# Minibinder mutations against a lipocalin-like protein

The target was the lipocalin-like domain-containing protein from Bacteroidota.

Target sequence: MKHLIYFTFIMLCSTSQAQEVRPPKSTTEQFVGTWSLIAVENTNPDGSKTLPYGRNPVGLLVFTEAGDYALQILKATRPKVAAGDKNKATADENAALVQGNNSHFGSYTVHPEKRTIDFNVQHAFYPNWEGNVQVRSYKLENDILSYVVTNTTNGGAITATVVWKKK

Starting minibinder: NNAAEAQMYVEALEMLQRRIEDVKAAGDDSEDAKEYLEELQDLYESVALLFGKWLREQMKKEAQ

Backbone model:
Amino acid sequence: MKHLIYFTFIMLCSTSQAQEVRPPKSTTEQFVGTWSLIAVENTNPDGSKTLPYGRNPVGLLVFTEAGDYALQILKATRPKVAAGDKNKATADENAALVQGNNSHFGSYTVHPEKRTIDFNVQHAFYPNWEGNVQVRSYKLENDILSYVVTNTTNGGAITATVVWKKK
Amino acid sequence: NNAAEAQMYVEALEMLQRRIEDVKAAGDDSEDAKEYLEELQDLYESVALLFGKWLREQMKKEAQ
Repeated sequence: MKHLIYFTFIMLCSTSQAQEVRPPKSTTEQFVGTWSLIAVENTNPDGSKTLPYGRNPVGLLVFTEAGDYALQILKATRPKVAAGDKNKATADENAALVQGNNSHFGSYTVHPEKRTIDFNVQHAFYPNWEGNVQVRSYKLENDILSYVVTNTTNGGAITATVVWKKK
Repeated sequence: NNAAEAQMYVEALEMLQRRIEDVKAAGDDSEDAKEYLEELQDLYESVALLFGKWLREQMKKEAQ
């Protein structure tokens, strides 16, 4: 178990040795910033791995000091709409664009004692998520944030690992 | 505990290696794919260095 208790001791004049103990950033402060997506990997119940957003996904995650977040993940291989007009996309084009997208925003709370982050989803591309709290177990190391998403249906749920890197 | 934390580093490195090998196997020579491969390789090196630093810190604690 890591002990994270460090405190600043601000002291002493130039004729005495000043000792400065820099406080660690709070865990919430370590989240604040802009994060680029590295990878999303699903693990199936049989242990096999799949890529829900393909081989080279792109994404952006922002946490603000005010307690807001915004998340978008896009599959890099989304089709361009052949008509060149978003309102004239075919059903298959629309399905691919929707399936290649995950976006939501709202507020967040970090619970370091549980190693969880709560995403209070205020608005999402998938309206069924709105008003829910998505609780994610995370690991934060330097500029690397990862978390696990579980989708439990019968105890054989697919899990997803999502990895972000701070810009 | 130390074993669980070491396993987290190992799993991260294994995931990054899978992504690196998959991107290479795809043979996509686009600039975007090259940039992504470089980013994955840089991140792998960063995680490996963090793991090495973490291991040295554990050895110091045990050596008193």

All structures and effects on binding described here were predicted by computation rather than measured.

## E5K, R19M and A26G

All told, this mutant was predicted to bind far more weakly than the starting design, which remained the reference. In the binder's first helix, E5 had lain near the like-charged target E141, and A26 had touched target R55. Binder R19 had formed a salt bridge with target E41 while resting against target A39 and L51. The mutant could not be placed reliably on the target. Methionine cannot form that bridge and glycine tends to destabilize helices, so either may have contributed.

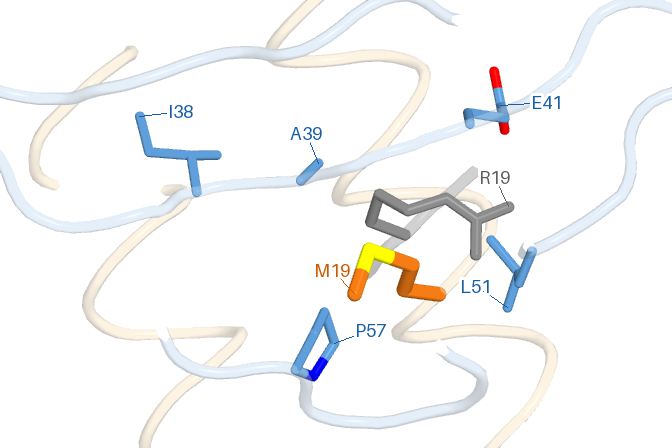
R19M near target I38, A39, E41 and L51, with the old side chain gray, the new one orange and target residues blue. Throughout, dashed lines are the polar contacts of just the one model drawn; the text goes by what most predictions agree on, which may be fewer bonds.

## A12T

The modeled complex suggested that A12T tightened binding relative to the reference. Neither alanine nor threonine at this first-helix position made a lasting contact with the target, although binder Y9 now leaned against target E141. The benefit may have been indirect, since the contacts at the mutated position did not explain it. The mutant became the reference.

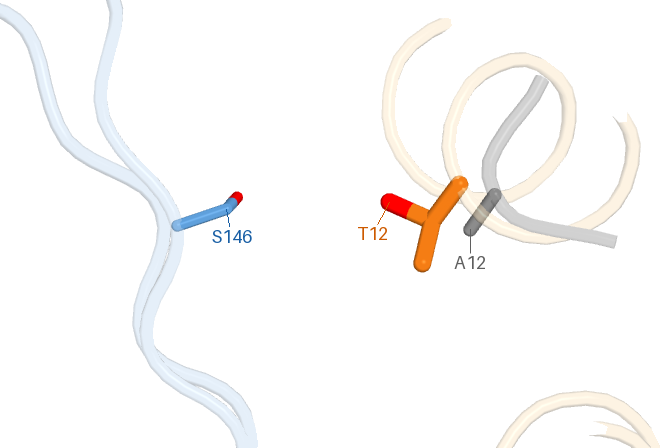
A12T beside target S146.

## M15L and L43A

With M15L and L43A in place, predicted binding was weaker than for the reference. Binder M15, in the first helix, had spread across target strand residues A39, V40, E41, T161 and V163, whereas leucine reached only E41 and T161. In the second helix, L43 had met target I38, I144 and K165, and alanine kept only I38. Binder R19, A26 and E39 also lost contacts. Sparser packing plausibly accounted for the decline, and neither mutation was kept.

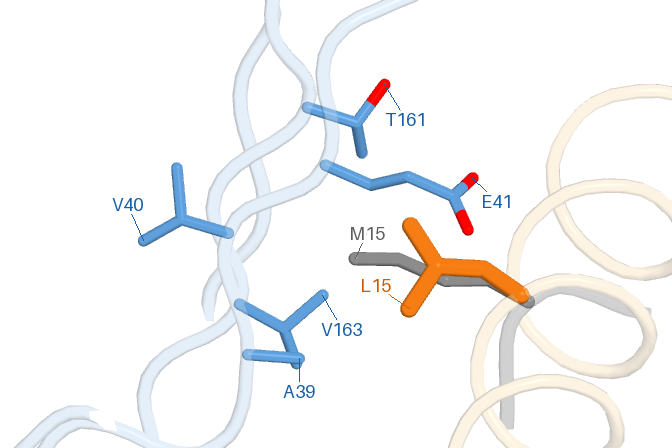
M15L against target A39, V40, E41, T161 and V163.

## D22Q and Y36E

D22Q and Y36E gave what was expected to be a far poorer binder than the reference, and were discarded. Binder D22, in the first helix, had formed a salt bridge with R55 in a target loop. Binder Y36, in the second, had hydrogen-bonded to the backbone of target I38 and lain against target N56. No dependable arrangement emerged for the mutant, which had given up both a paired charge and an aromatic ring.

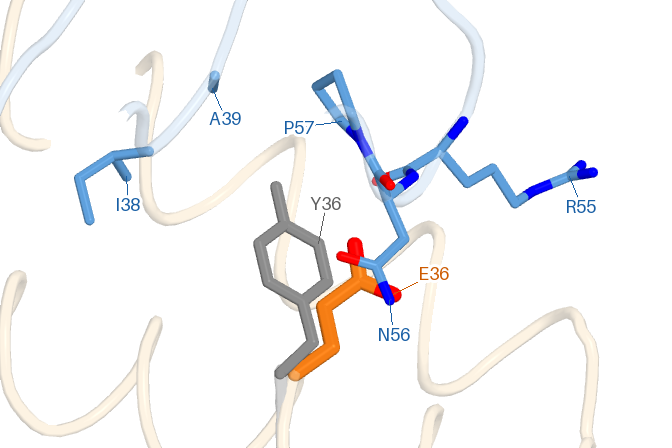
Y36E, with the mutant laid onto the reference pose, near target I38, R55 and N56.

## Y9R, M15L and L50Y

Overall, this mutant was computed to bind more strongly, and it became the reference. In the first helix, Y9 had touched target K139 and hydrogen-bonded to target E141, and arginine formed a salt bridge with E141 instead. Binder L15 covered target E41, T161 and V163, a smaller patch than methionine had. In the second helix, Y50 met target N142 as leucine had. The new charge pair offered one explanation, but the three effects could not be separated.

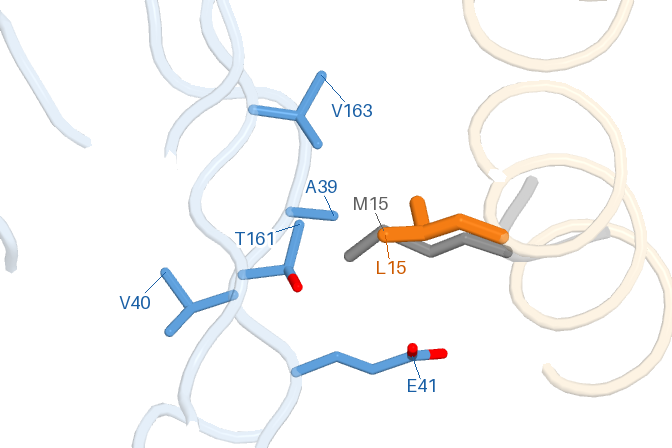
M15L among target A39, V40, E41, T161 and V163.

## L15I

The model indicated that L15I greatly loosened binding compared with the reference. Isoleucine preserved the contacts with target T161 and V163 but lost the one with target E41. Because the two side chains are isomers, the result pointed to shape: branching next to the backbone probably restricted the residue's fit against the target strands. Leucine was retained.

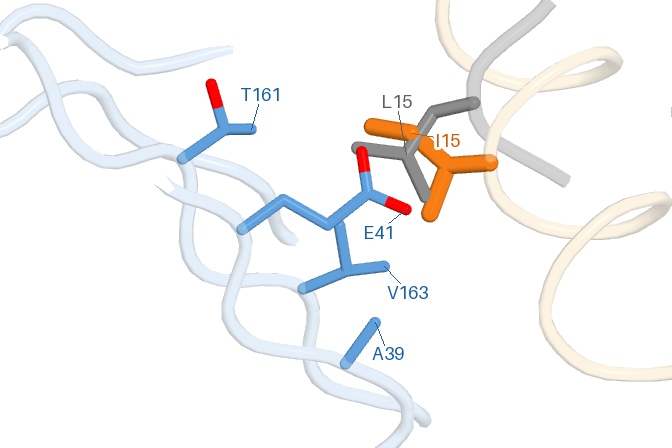
L15I facing target A39, E41, T161 and V163.

## R19M, D22E and Y50L

With these three mutations, modeled binding was far weaker, and the reference stood. Binder M19 kept arginine's contacts with target A39 and L51 and added target R55. Binder E22 still formed a salt bridge with R55, gaining a backbone hydrogen bond to it and a contact with target L51. Binder L50, however, only grazed target N142. So much contact survived that the size of the loss was unexplained.

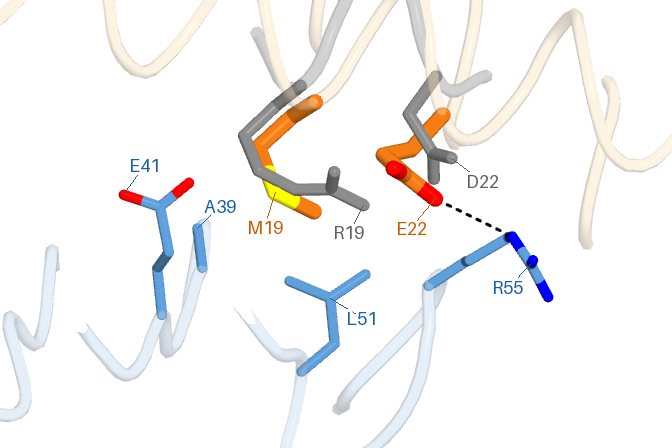
R19M and D22E near target A39, E41, L51 and R55.

## L15I, L16Y and L40I

This combination made a much poorer predicted binder than the reference and was dropped. Binder L16 and L40, on opposite helices, had only brushed target I38, while L15 had sat against the target strands. The mutant's position on the target was uncertain. L15I had been very costly alone, so little could be concluded about its companions.

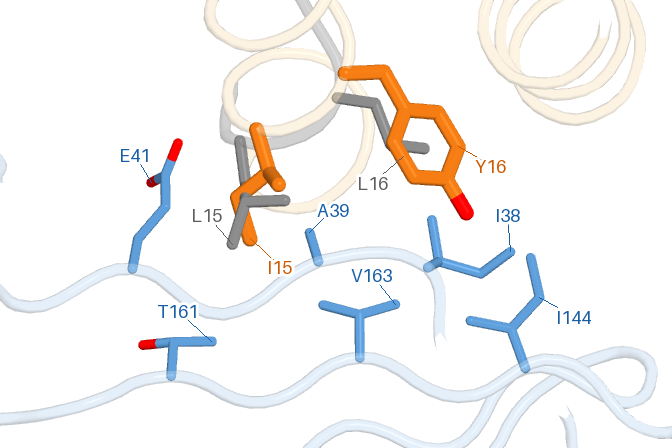
L15I and L16Y near target I38, E41, T161 and V163.

## D22E, Y36E and Y50A

Taken together, these mutations were predicted to weaken binding sharply, and none was adopted. They lengthened the binder's acidic partner for target R55 and removed two tyrosines, one engaging target I38 and N56, the other target N142. No convincing complex was obtained. The earlier mutant containing Y36E had behaved similarly, but it too had carried a mutation at position 22.

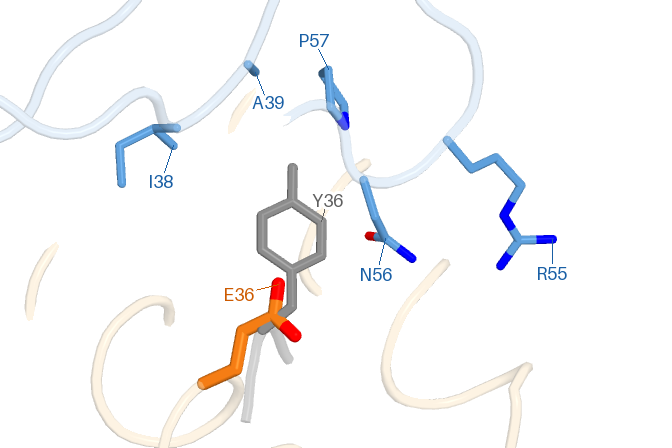
Y36E beside target I38, R55 and N56.

## R19L

The modeled complex suggested that R19L loosened binding, so the reference was unchanged. Arginine had lain along target A39 and L51, whereas leucine found no consistent partner and the binder sat differently. Although leucine is more hydrophobic, it may have lacked the reach or charge that held this part of the first helix in place.

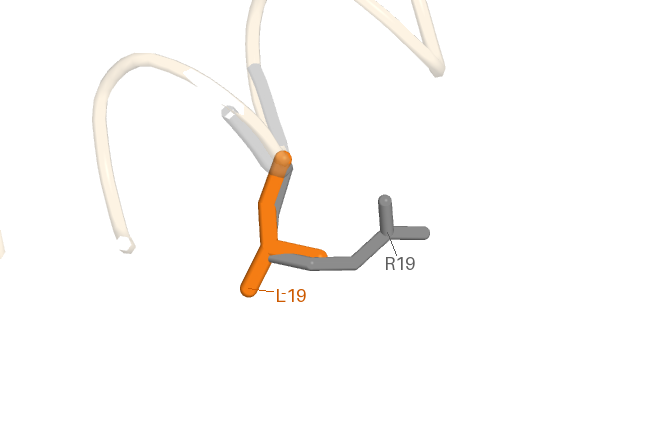
R19L, with the reference binder laid onto the new pose and no target residue near enough to draw.

## L43E

With L43E in place, computed binding was far weaker than for the reference, and the mutation was rejected. Leucine had nestled against target I38, I144 and K165, but the mutant had no well-defined placement. Removing water from a carboxylate beside two isoleucines would be costly, and the nearby lysine apparently did not compensate.

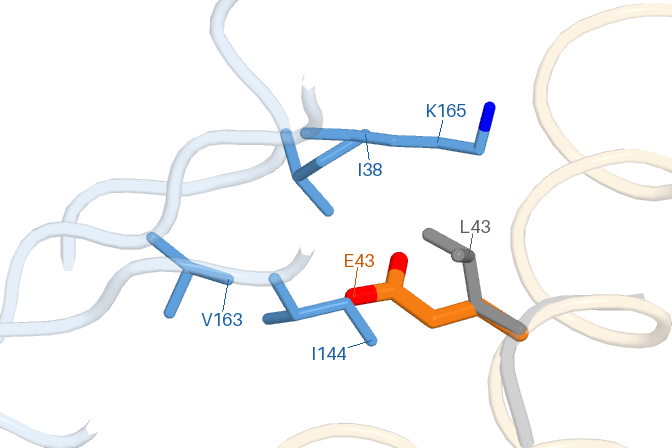
L43E, with the mutant laid onto the reference pose, near target I38, I144, V163 and K165.

## R9Y, D22E and Y50A

This mutant was expected to be a far poorer binder than the reference and was set aside. Binder Y9 touched target E141 without arginine's salt bridge, A50 scarcely reached target N142, and binder E5 lost a salt bridge with target R115. Binder E22 remained paired with target R55. The lost charge pairs may have mattered, as may the longer acid at position 22.

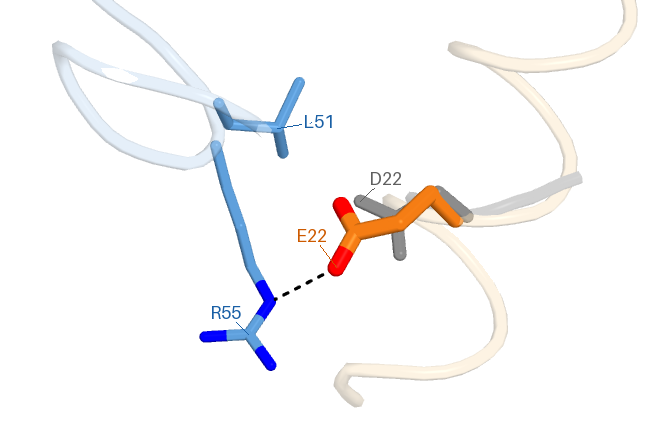
D22E next to target L51 and R55.

## D22Q

All told, the D22Q mutant was predicted to bind far more weakly. Aspartate had pressed against target R55 in a salt bridge, while neutral glutamine made only glancing contact with target L51 and R55. A new contact between binder R19 and target R55 did not make up the difference. This single mutation implied that the charge pair was important, and D22 stayed.

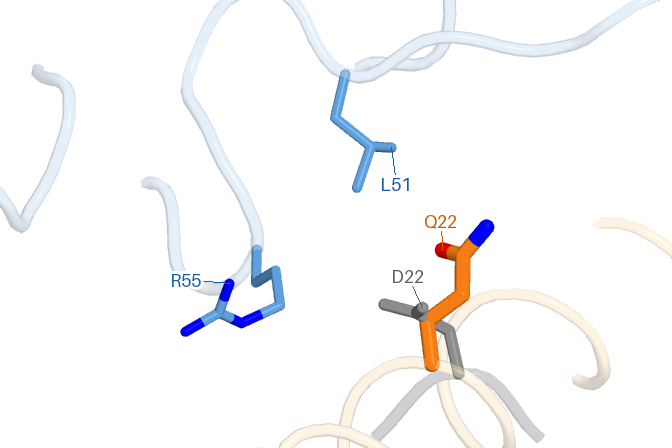
D22Q next to target L51 and R55.

## Y36S

The model indicated that Y36S severely loosened binding relative to the reference, and it yielded no trustworthy complex. Serine retained a hydroxyl group but was presumably too short to offer it to the backbone of target I38, and it had no ring to lay against target N56. As with the glutamate mutants, the result fitted a need for tyrosine's length and bulk. Y36 was kept.

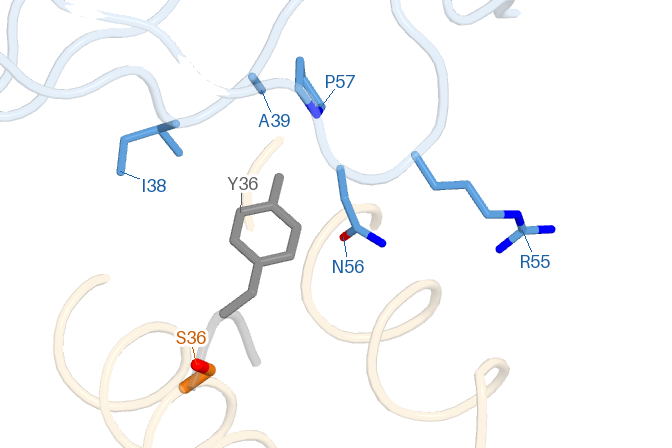
Y36S beside target I38, R55 and N56.

## E11Y

With E11Y in the first helix, predicted binding was weaker than for the reference. Glutamate had made no persistent target contact, whereas tyrosine touched target T161 and hydrogen-bonded to it. The contacts did not explain the decline, which showed that an added interaction need not be a net gain. Glutamate was retained.

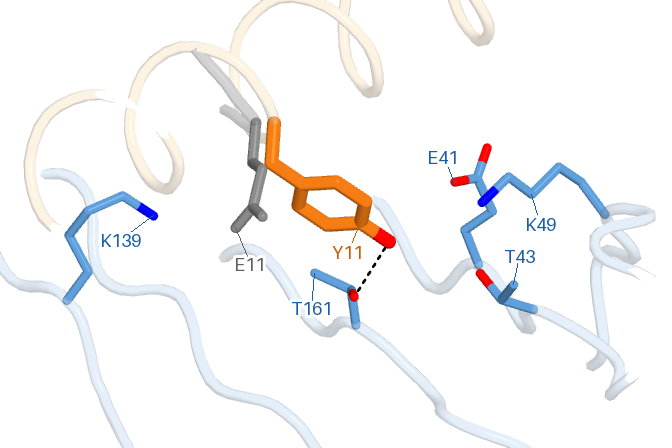
E11Y near target E41, K49, K139 and T161.

## L43A and Y50A

L43A and Y50A produced a far better predicted binder, which became the reference. Binder A43 kept target I144 while giving up I38 and K165, and A50 met target E141 as well as N142. On the first helix, T12 now hydrogen-bonded to target K139 and E141, although R9 lost its bridge to E141. Binder E39 also parted from target I38.

Smaller side chains may have let the helices settle closer to the target around E141. Each mutation had appeared earlier in combinations that fared worse, so the gain seemed to depend on their pairing or on the surrounding sequence.

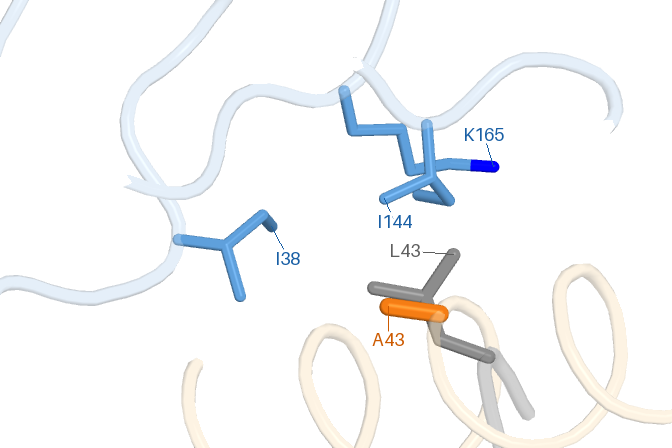
L43A facing target I38, I144 and K165.

## M8R, T12M and R19M

Overall, this first-helix mutant was computed to bind far more weakly and was not carried forward. Binder M8 had held target K139 through packing and a backbone hydrogen bond, whereas arginine lay against the like-charged target R115. M12 touched target K139, E141 and I144 without threonine's hydrogen bonds, and M19 lacked arginine's salt bridge with target E41. The binder shifted, separating its E5 from target R115 and its L15 from target E41 and V163. Repulsion and lost polar interactions were both plausible causes.

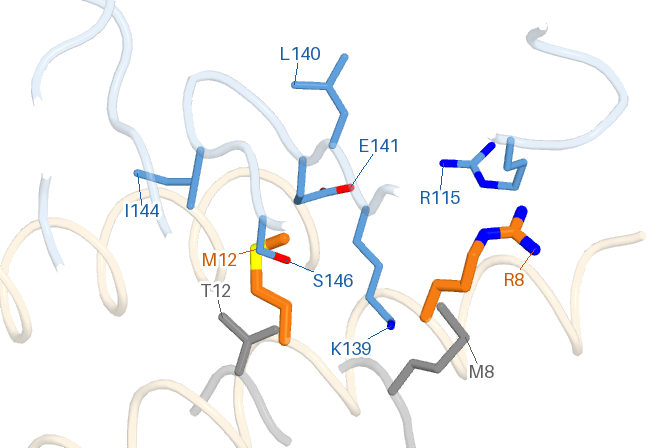
T12M and M8R near target R115, K139, E141 and I144.

## L15V and A26E

The modeled complex suggested that this pair loosened binding, and the reference was retained. Binder E26 gained a salt bridge with target R55, but the shorter V15 no longer reached target V163. Binder T12 exchanged target E141 for S146, R9 paired with E141 again, and R19 traded target A39 for the backbone of R55. Valine branches next to the backbone as isoleucine does, so the result agreed with L15I without isolating the cause.

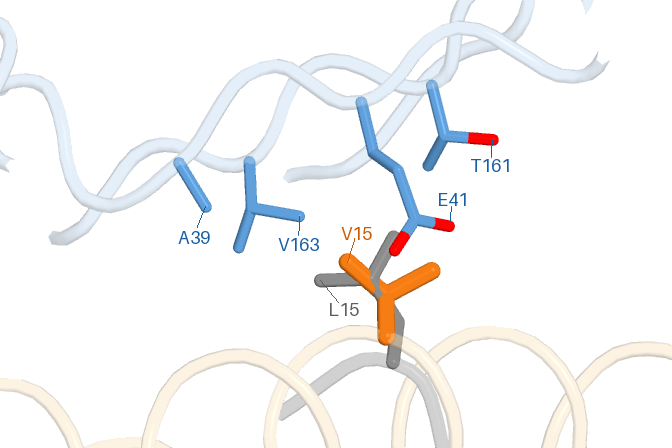
L15V facing target A39, E41, T161 and V163.

## V47R

With V47R in the second helix, predicted binding was far weaker than for the reference. Valine had fitted against target E141 and I144. Arginine kept I144, formed a salt bridge with E141 and hydrogen-bonded to target S146, while binder R9 and D42 also gained salt bridges. However, binder T12 lost its hydrogen bonds to target K139 and E141, and R9 approached the like-charged K139. The bulky residue probably disrupted a fit worth more than the new charge pairs, and V47 remained.

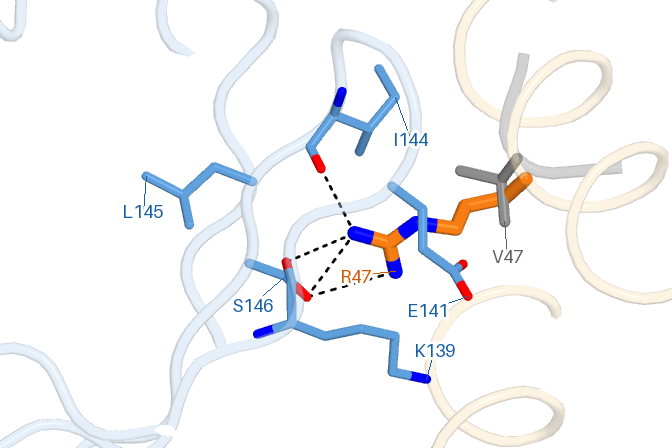
V47R among target K139, E141, I144 and S146.

## The resulting design

The best design overall was the L43A and Y50A mutant, which also carried Y9R, A12T and M15L. Its net change at position 50 was L50A. It was predicted to bind far more strongly than the start, with a confidently modeled interface.

Final sequence: NNAAEAQMRVETLELLQRRIEDVKAAGDDSEDAKEYLEELQDAYESVALAFGKWLREQMKKEAQ

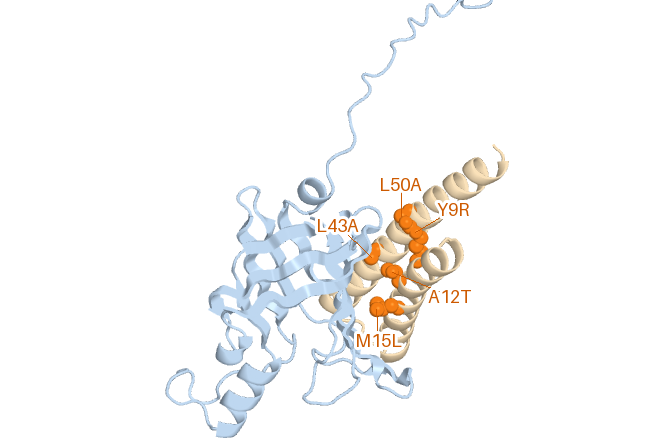
The whole final complex, with the target pale blue, the binder pale orange and side chains that differ from the start as orange spheres.

## What the target favored

On the binder's first helix, the predictions favored aspartate at 22, paired with target R55, and arginine at 19, spanning target A39, E41 and L51. Leucine at 15 suited target E41, T161 and V163 better than isoleucine did. Threonine was favored at 12, where it ultimately hydrogen-bonded to target K139 and E141. On the second helix, they favored tyrosine at 36, against the target's I38 backbone and N56, and compact nonpolar residues facing target E141, N142 and I144: valine at 47, with alanines together at 43 and 50.

The predictions disfavored neutralizing binder position 22, shrinking 36, branching next to the backbone at 15, and placing tyrosine at 11, glutamate at 43 or arginine at 47. Every mutant with a nonpolar residue at 19 or glutamate at 22 also fared worse, though most carried other mutations. Added salt bridges and hydrogen bonds did not guarantee stronger predicted binding, particularly where they displaced existing contacts.